Interviewer: The target is a four helix bundle protein from the Patescibacteria group: MIYDVTDPDVYNRAVKALKLVYNLEKQIPNSHFKLRVQLTSAAEGIPAHLAEGFAKRRFVKEWKRFLEIAMGSSDEVITHARVIEILAAHAQYIDKALCQKVIDEYKIISKQINKLRNNWIDYNKK

The starting nanobody, numbered sequentially along its chain, is: QVQLVESGGGLVQAGGSLRLSCAASGSISNVILAGWYRQAPGKQRELVAAIFQKSRTKYADSVKGRFTLSRDNAKNTVYLQMNSLKPEDTAVYYCNVYDDPIYWGQGTQVTVSS

Predicted starting complex, target first:
């Protein structure tokens, strides 16, 4: 794994979830190229921002800023997957069940990021 | 099932450059991540650089601006260009790919002398 022993559990989940996103992306035709790029860019951004923020976690404001960025990226994945789900209703080549798997997984990821942000204790705050 | 072979390590003076290569026995275009870790004696293995399937990159802070990760999917090869090398970069460098499971190379020694 590329994981540090100190990486948070949500990082591992976000990396594993990329498999779902790549499988969905393969079903999006070139006529929707921008949607494909937006989906994968947002999804890859989540573990990247989580890892960078965790490395800097002794600076609590920086850590929470990266958590907010990662959560925004996760919400973008959900938004793009909902658009793809609409396309799947009119196009048999897109697996609607996979769209829903992506939405459900990233809802969990967003909740876990938010919980991590809210529960992180700033022992240096006065 | 993917075998990884690193090359390009060696002895170099501080300030010098090396280019590491990691040749894979199979396609790496569909792996989730590919990259490099390093381990110095008595230390834990640490991430150096990683590249996601759609080419987003991640670097350890200690190597940002000095090291560049790249990938050639046609050759199934990952490269690490290491510039402005420091004695602190001395380590065994390991290539890896992740597509659940993770695959590791055998490692290549990089030694940076003062």
């Amino acid at each position: 794994m590329i994981y540090d022993v100190t990486d948070p559990d949500v990082y591992n989940r976000a990396v594993k979830a990329l498999k779902l996103v790549y499988n969905l992306e393969k079903q999006i035709p070139n006529s929707h190229f921008k949607l494909r790029v937006q989906l994968t860019s947002a999804a890859e951004g989540i573990p990247a921002h989580l890892a960078e923020g965790f490395a800097k976690r002794r600076f609590v404001k920086e850590w929470k800023r990266f958590l907010e960025i990662a959560m925004g990226s996760s919400d973008e994945v959900i938004t793009h997957a909902r658009v793809i789900e609409i396309l799947a209703a009119h196009a048999q080549y897109i697996d609607k069940a996979l769209c829903q798997k992506v939405i459900d997984e990233y809802k969990i990821i967003s909740k876990q990021i938010n919980k991590l942000r809210n529960n992180w204790i700033d022992y240096n705050k006065k | 099932q993917v075998q990884l072979v690193e090359s390009g390590g060696g002895l170099v003076q501080a300030g010098g450059s090396l280019r590491l290569s990691c040749a894979a026995s199979g396609s790496i275009s569909n792996v989730i991540l590919a990259g490099w870790y390093r381990q110095a004696p008595g230390k834990q293995r640490e991430l150096v650089a990683a590249i996601f399937q759609k080419s987003r990159t991640k670097y350890a802070d200690s190597v940002k601006g000095r090291f560049t990760l790249s990938r050639d999917n046609a050759k199934n090869t990952v490269y690490l260009q290491m510039n402005s090398l420091k004695p602190e970069d001395t380590a065994v460098y390991y290539c890896n790919v992740y597509d659940d499971p993770i695959y590791w190379g055998q490692g290549t020694q990089v030694t940076v002398s003062s």

All structures and outcomes here are computed predictions, untested by experiment.

Is it true that the binder mutations Ile32→Val, Lys54→His, Ser55→Pro and Tyr98→Leu would leave binding unaffected?

Designer: No, predicted binding drops sharply. In the start, Lys54 in CDR2 forms a salt bridge with target Glu25, while Ile32 and Tyr98 touch target Leu18 and Val15, respectively. The variant cannot be placed reliably, so no single mutation takes the blame. The start remains our reference, the best design so far.

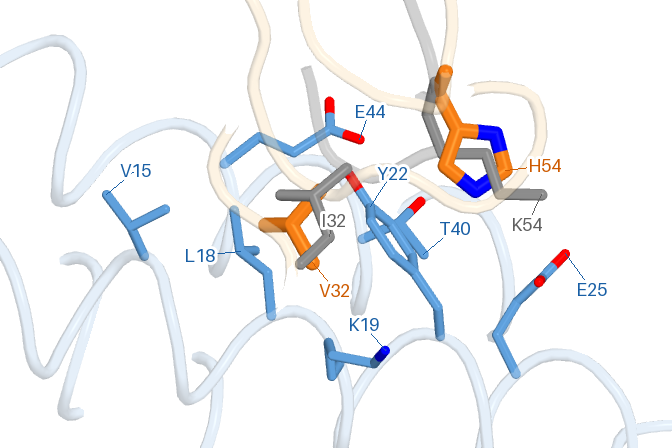
Lys54→His and Ile32→Val, with old side chains gray, new ones orange, and target residues including Leu18, Tyr22 and Glu25 blue. Each close-up shows one of several predicted models, with close polar atoms joined by dashes; the discussion ignores those that don't recur across predictions.

Interviewer: Rank Lys54→Arg plus Asp99→Thr against the reference: which binds more strongly?

Designer: The reference, by a wide predicted margin. Threonine cannot keep Asp99's salt bridge to target Lys19, which may matter, but there is no dependable pose to inspect.

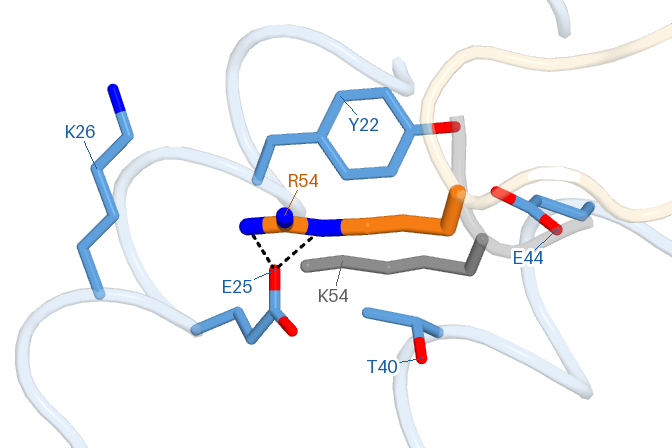
Lys54→Arg near target Tyr22, Glu25 and Glu44.

Interviewer: True or false: Leu33→Val with Ser55→Gly weakens binding.

Designer: True, it is predicted to become much weaker. Both original residues only graze the target and the variant's placement is uncertain, so the contacts don't explain it.

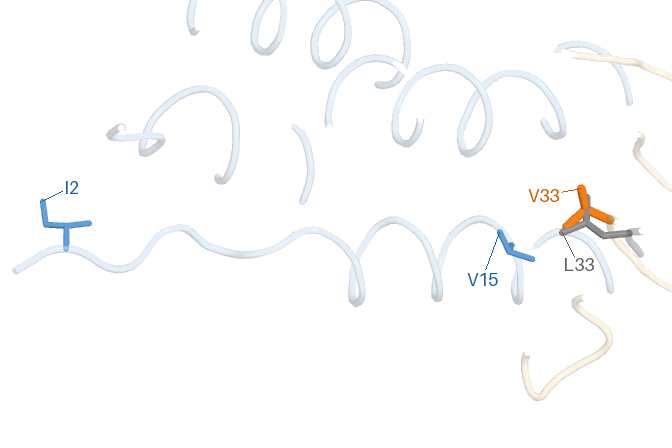
Leu33→Val near target Ile2 and Val15.

Interviewer: Does Leu33→Gly with Arg56→Thr leave binding unchanged?

Designer: No, computed binding goes down. Arg56 lies against target Glu44 and Gly45, whereas Thr56 hydrogen-bonds to Glu44 in a shifted pose. Gly33 makes no lasting contact. Either mutation could be responsible.

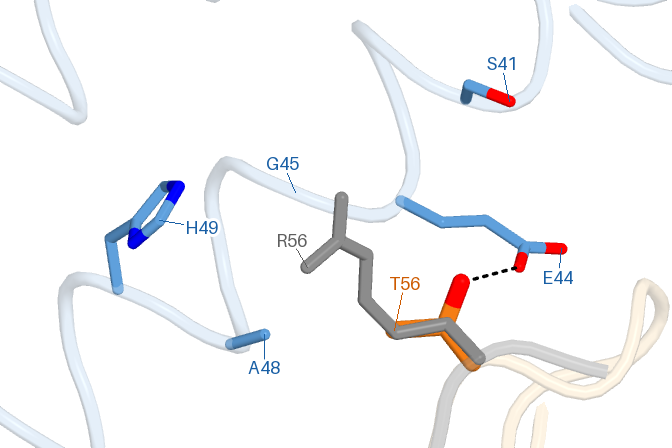
Arg56→Thr near target Glu44 and Gly45.

Interviewer: Is it true that Ser55→Tyr would leave binding unaffected?

Designer: No, predicted binding rises. Serine hardly reaches target Glu44, but tyrosine rests on target Val37, Thr40 and Ser41 and makes a backbone hydrogen bond with Glu44. The pose shifts, and the large ring probably helps by covering more helix surface. This becomes the reference.

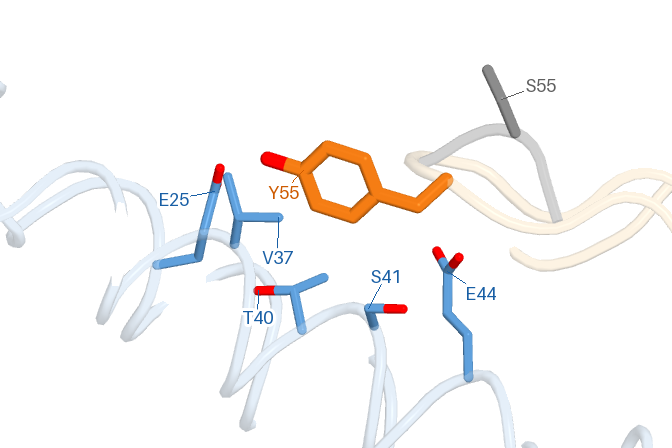
Ser55→Tyr near target Val37, Thr40, Ser41 and Glu44.

Interviewer: Which binds more strongly, the reference or a design with Ile32→Leu, Gln53→Tyr, Lys54→Arg and Tyr55→Gly?

Designer: The reference is predicted stronger. Leu32 and Tyr53 keep their predecessors' contacts, and Arg54 still pairs with target Glu25. However, Gly55 gives up the ring's packing, and binder positions 54 to 56 lose their backbone hydrogen bonds with target Glu44, a plausible cause.

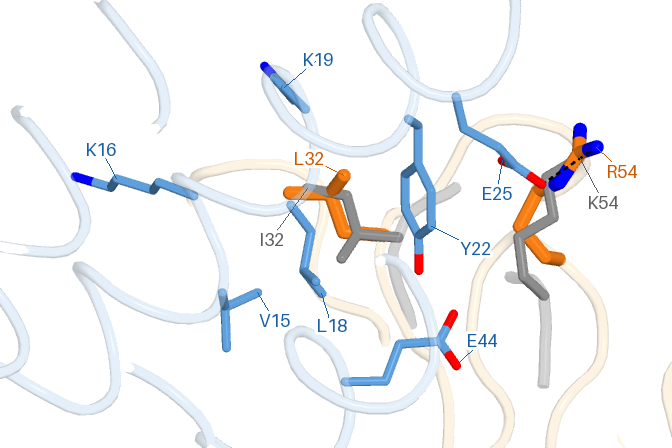
Ile32→Leu and Lys54→Arg near target Val15, Tyr22 and Glu25.

Interviewer: True or false: Tyr55→Gly alone makes a weaker binder.

Designer: True, modelled binding weakens. Its packing against target Val37, Thr40 and Ser41 disappears and the pose moves. This isolates the tyrosine's value.

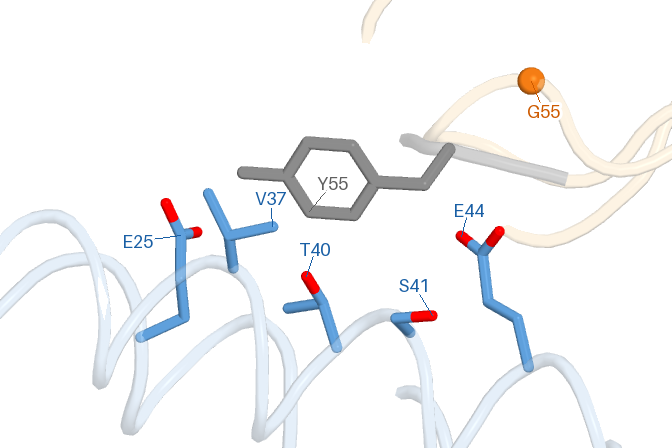
Tyr55→Gly near target Val37, Thr40 and Ser41.

Interviewer: Does Lys58→His with Tyr98→Phe leave binding unchanged?

Designer: No, predicted binding goes up greatly. His58 trades lysine's salt bridge with target Glu52 for a hydrogen bond and settles against target Ala48 and His49. In CDR3, Phe98 keeps target Val15 and adds Tyr11. Broader packing may explain the gain, though the two effects aren't separated here. Both mutations carry forward.

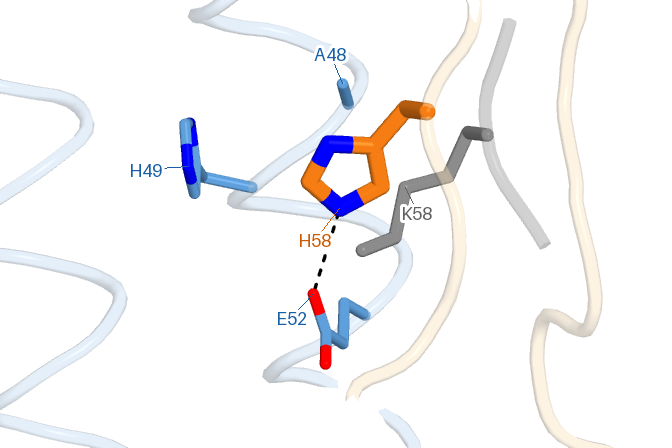
Lys58→His near target Ala48, His49 and Glu52.

Interviewer: Is it true that Ile32→Leu, Leu33→Val, Gln53→Leu and Lys54→Arg would leave binding unaffected?

Designer: No, binding is expected to rise, and all four join the reference. Locally, little changes: Leu32 exchanges target Leu18 for Tyr22, Val33 stays on target Val15, Leu53 stays on Tyr22, and Arg54 keeps the salt bridge to target Glu25. Elsewhere, binder Arg45, Phe98 and Ile102 gain contacts with target Val5, Lys16 and Thr6, respectively, suggesting a better overall fit.

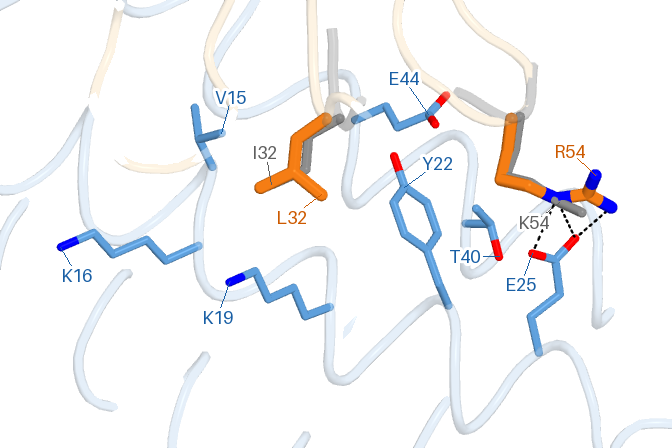
Lys54→Arg and Ile32→Leu near target Val15, Tyr22 and Glu25.

Interviewer: Rank Leu53→Tyr against the reference: which is stronger?

Designer: Neither; the predictions look equivalent. Both side chains lean on target Tyr22, and the aromatic ring adds no new partner. Leucine stays.

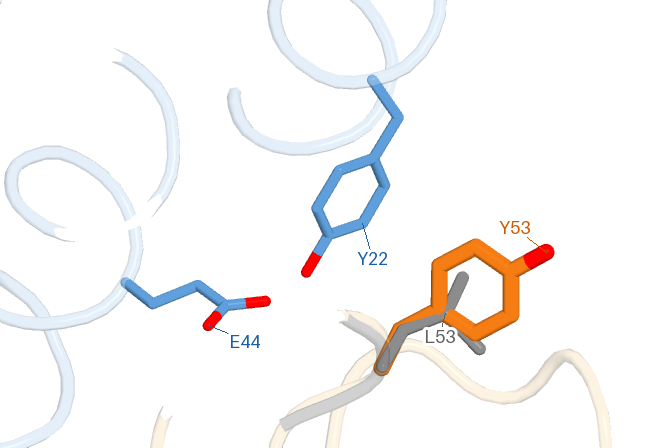
Leu53→Tyr near target Tyr22 and Glu44.

Interviewer: True or false: Leu53→Ala weakens binding.

Designer: False; computed binding barely shifts. Even alanine reaches target Tyr22, so bulk seems unnecessary here. Binder Tyr37 and Trp104 lose touch with target Val5 at no evident cost. The reference stands.

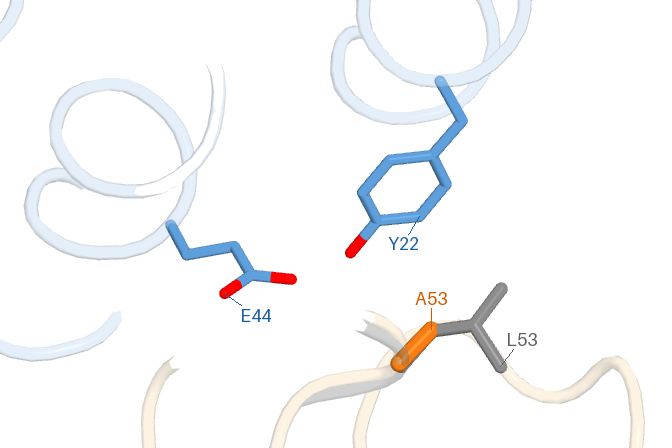
Leu53→Ala near target Tyr22 and Glu44.

Interviewer: Does Tyr55→His leave binding unchanged?

Designer: No, predicted binding falls steeply. In this reference, Tyr55 hydrogen-bonds to target Glu25 and covers target Val37 and Thr40. Histidine holds none of these, and binder positions 54 to 56 lose their backbone bonds with target Glu44. A smaller, more polar ring apparently cannot keep the loop seated.

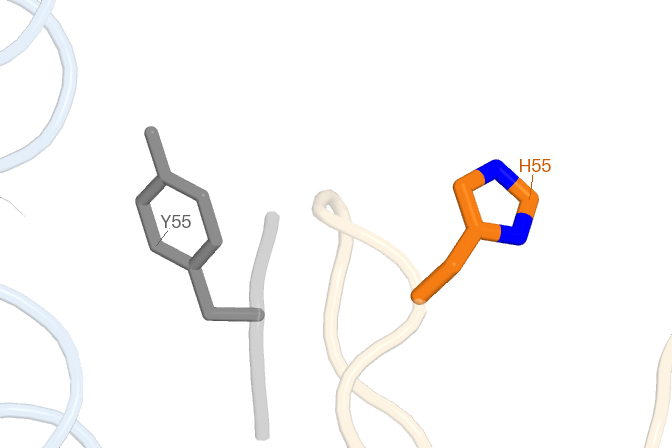
Tyr55→His, with the old binder laid onto the new pose and no target residue close enough to draw.

Interviewer: Is it true that Phe98→Tyr would leave binding unaffected?

Designer: Yes, essentially unaffected in the prediction, so Phe98 stays. Tyrosine keeps target Tyr11 and Val15 and hydrogen-bonds to Asn12, though it loses target Lys16. Since either ring serves, His58 probably drove the earlier paired gain, although the surrounding sequence has since changed.

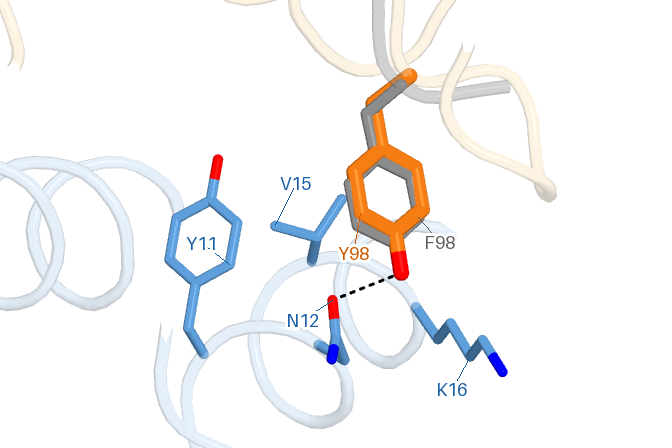
Phe98→Tyr near target Tyr11, Asn12, Val15 and Lys16.

Interviewer: How does Asn96→Tyr with Phe98→Gly rank against the reference?

Designer: The reference is modelled to bind more strongly. Gly98 abandons target Tyr11, Asn12, Val15 and Lys16, while binder position 96 only skims the target with either residue. The missing ring at 98 is the likelier cause, though it isn't isolated.

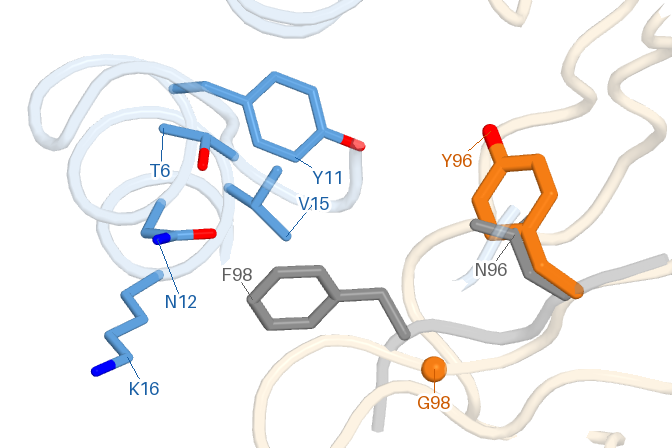
Phe98→Gly and Asn96→Tyr near target Thr6, Tyr11 and Val15.

Interviewer: True or false: Tyr55→Gly weakens the current reference.

Designer: True, predicted binding is weaker. Contacts with target Glu25, Val37 and Thr40 vanish at this position, along with the loop's backbone bonds to target Glu44. Tyrosine seems to support its neighbours as well as making its own contacts.

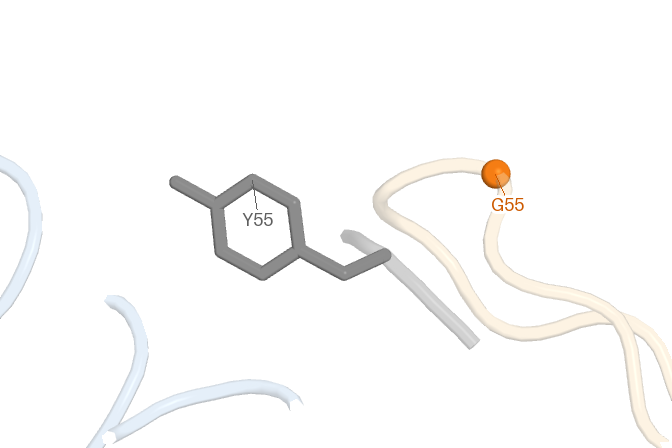
Tyr55→Gly, with the old binder overlaid on the new pose and no target residue near enough to show.

Interviewer: Does Leu53→Met leave binding unchanged?

Designer: Yes, computed binding is about the same. Methionine touches target Tyr22 as leucine does, again suggesting a tolerant position. The reference is kept.

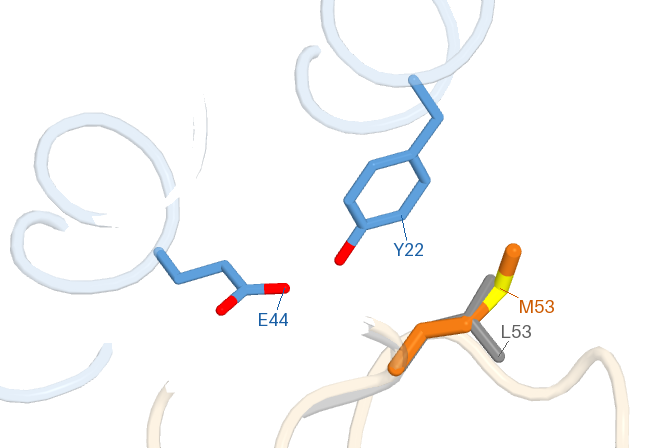
Leu53→Met near target Tyr22 and Glu44.

Interviewer: Is it true that Arg54→Asn would leave binding unaffected?

Designer: No, binding is predicted to drop. Asparagine keeps target Tyr22 and hydrogen-bonds to target Glu44, but the salt bridge to target Glu25 goes, as does binder Tyr55's hydrogen bond to it. That acidic side chain appears to prefer a long, positive partner.

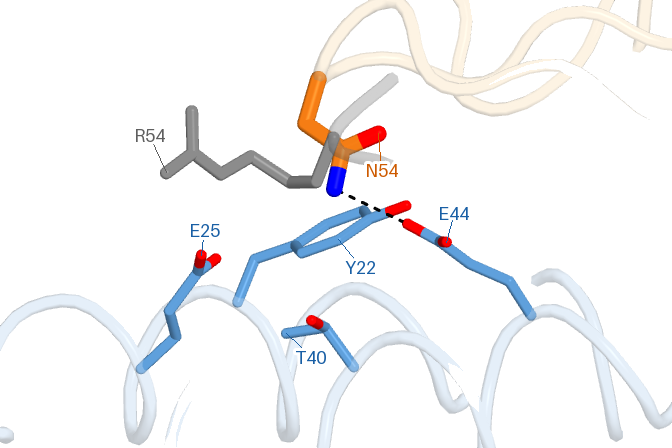
Arg54→Asn near target Tyr22, Glu25 and Glu44.

Interviewer: Which is stronger, the reference or Arg54→Gln with Tyr59→Asn?

Designer: The reference, by far, in the prediction. Neutral Gln54 retains only target Tyr22, and binder Tyr55 loses target Glu25 and Val37. Binder position 59 merely brushes target Glu52 before and after. The lost charge probably contributes, but Asn59 could too.

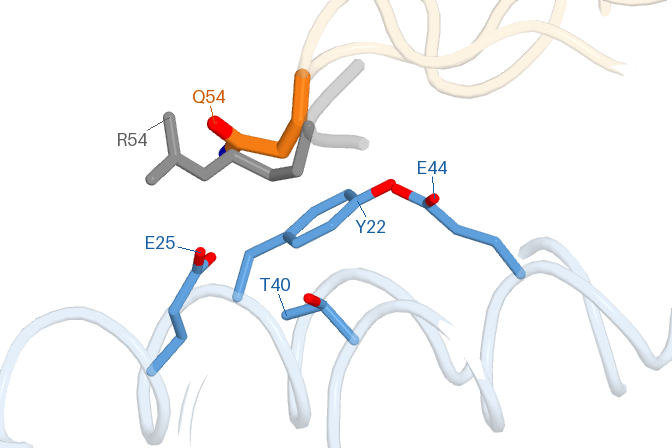
Arg54→Gln near target Tyr22, Glu25 and Thr40.

Interviewer: True or false: Ser29→Ala, Leu53→Tyr, Tyr55→Gly and Ile102→Arg together weaken binding.

Designer: True, expected binding declines. Binder position 29 stays off the target, and Tyr53 keeps target Tyr22. Arg102 swaps contact with target Thr6 for packing on Tyr11 and a salt bridge to Asp7. That apparently cannot offset removing Tyr55, which is costly on its own.

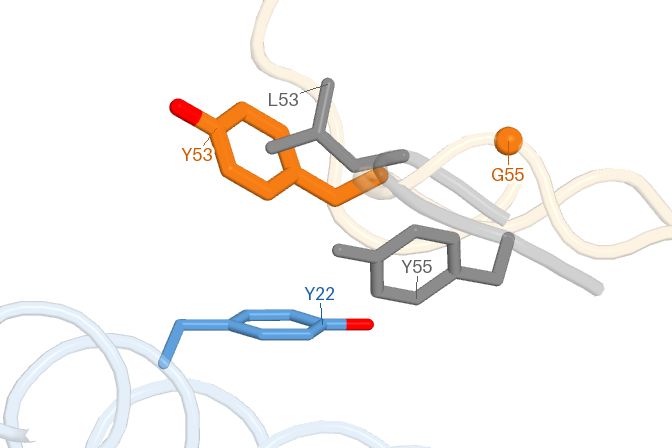
Tyr55→Gly and Leu53→Tyr with target Tyr22, the old binder laid onto the new pose.

Interviewer: Which design is best overall?

Designer: The one carrying Ile32→Leu, Leu33→Val, Gln53→Leu, Lys54→Arg, Ser55→Tyr, Lys58→His and Tyr98→Phe. It is predicted to bind far better than the start, with a confidently modelled interface. Its sequence is: QVQLVESGGGLVQAGGSLRLSCAASGSISNVLVAGWYRQAPGKQRELVAAIFLRYRTHYADSVKGRFTLSRDNAKNTVYLQMNSLKPEDTAVYYCNVFDDPIYWGQGTQVTVSS

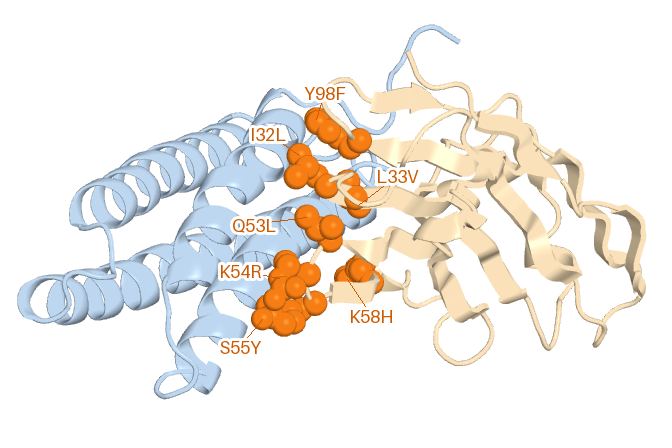
The whole final complex, with the target pale blue, the binder pale orange and side chains that differ from the start as orange spheres.

Interviewer: What does this target want from a binder?

Designer: The predictions favor a firmly seated CDR2. That means a long, positive side chain at binder position 54 facing target Glu25, tyrosine at 55 covering target Val37 and Thr40, and backbone hydrogen bonds from this loop to target Glu44. Histidine at 58 appears to suit target Ala48, His49 and Glu52. In CDR3, they favor phenylalanine or tyrosine at 98, over target Tyr11 and Val15.

Hydrophobic binder residues at 32, 33 and 52 add packing, and binder Asp100 pairs with target Lys16 and Lys19, though none is examined alone. Position 53 accepts alanine, leucine, methionine or tyrosine. The predictions argue against a neutral amide at 54, glycine or histidine at 55, and probably removing the ring at 98.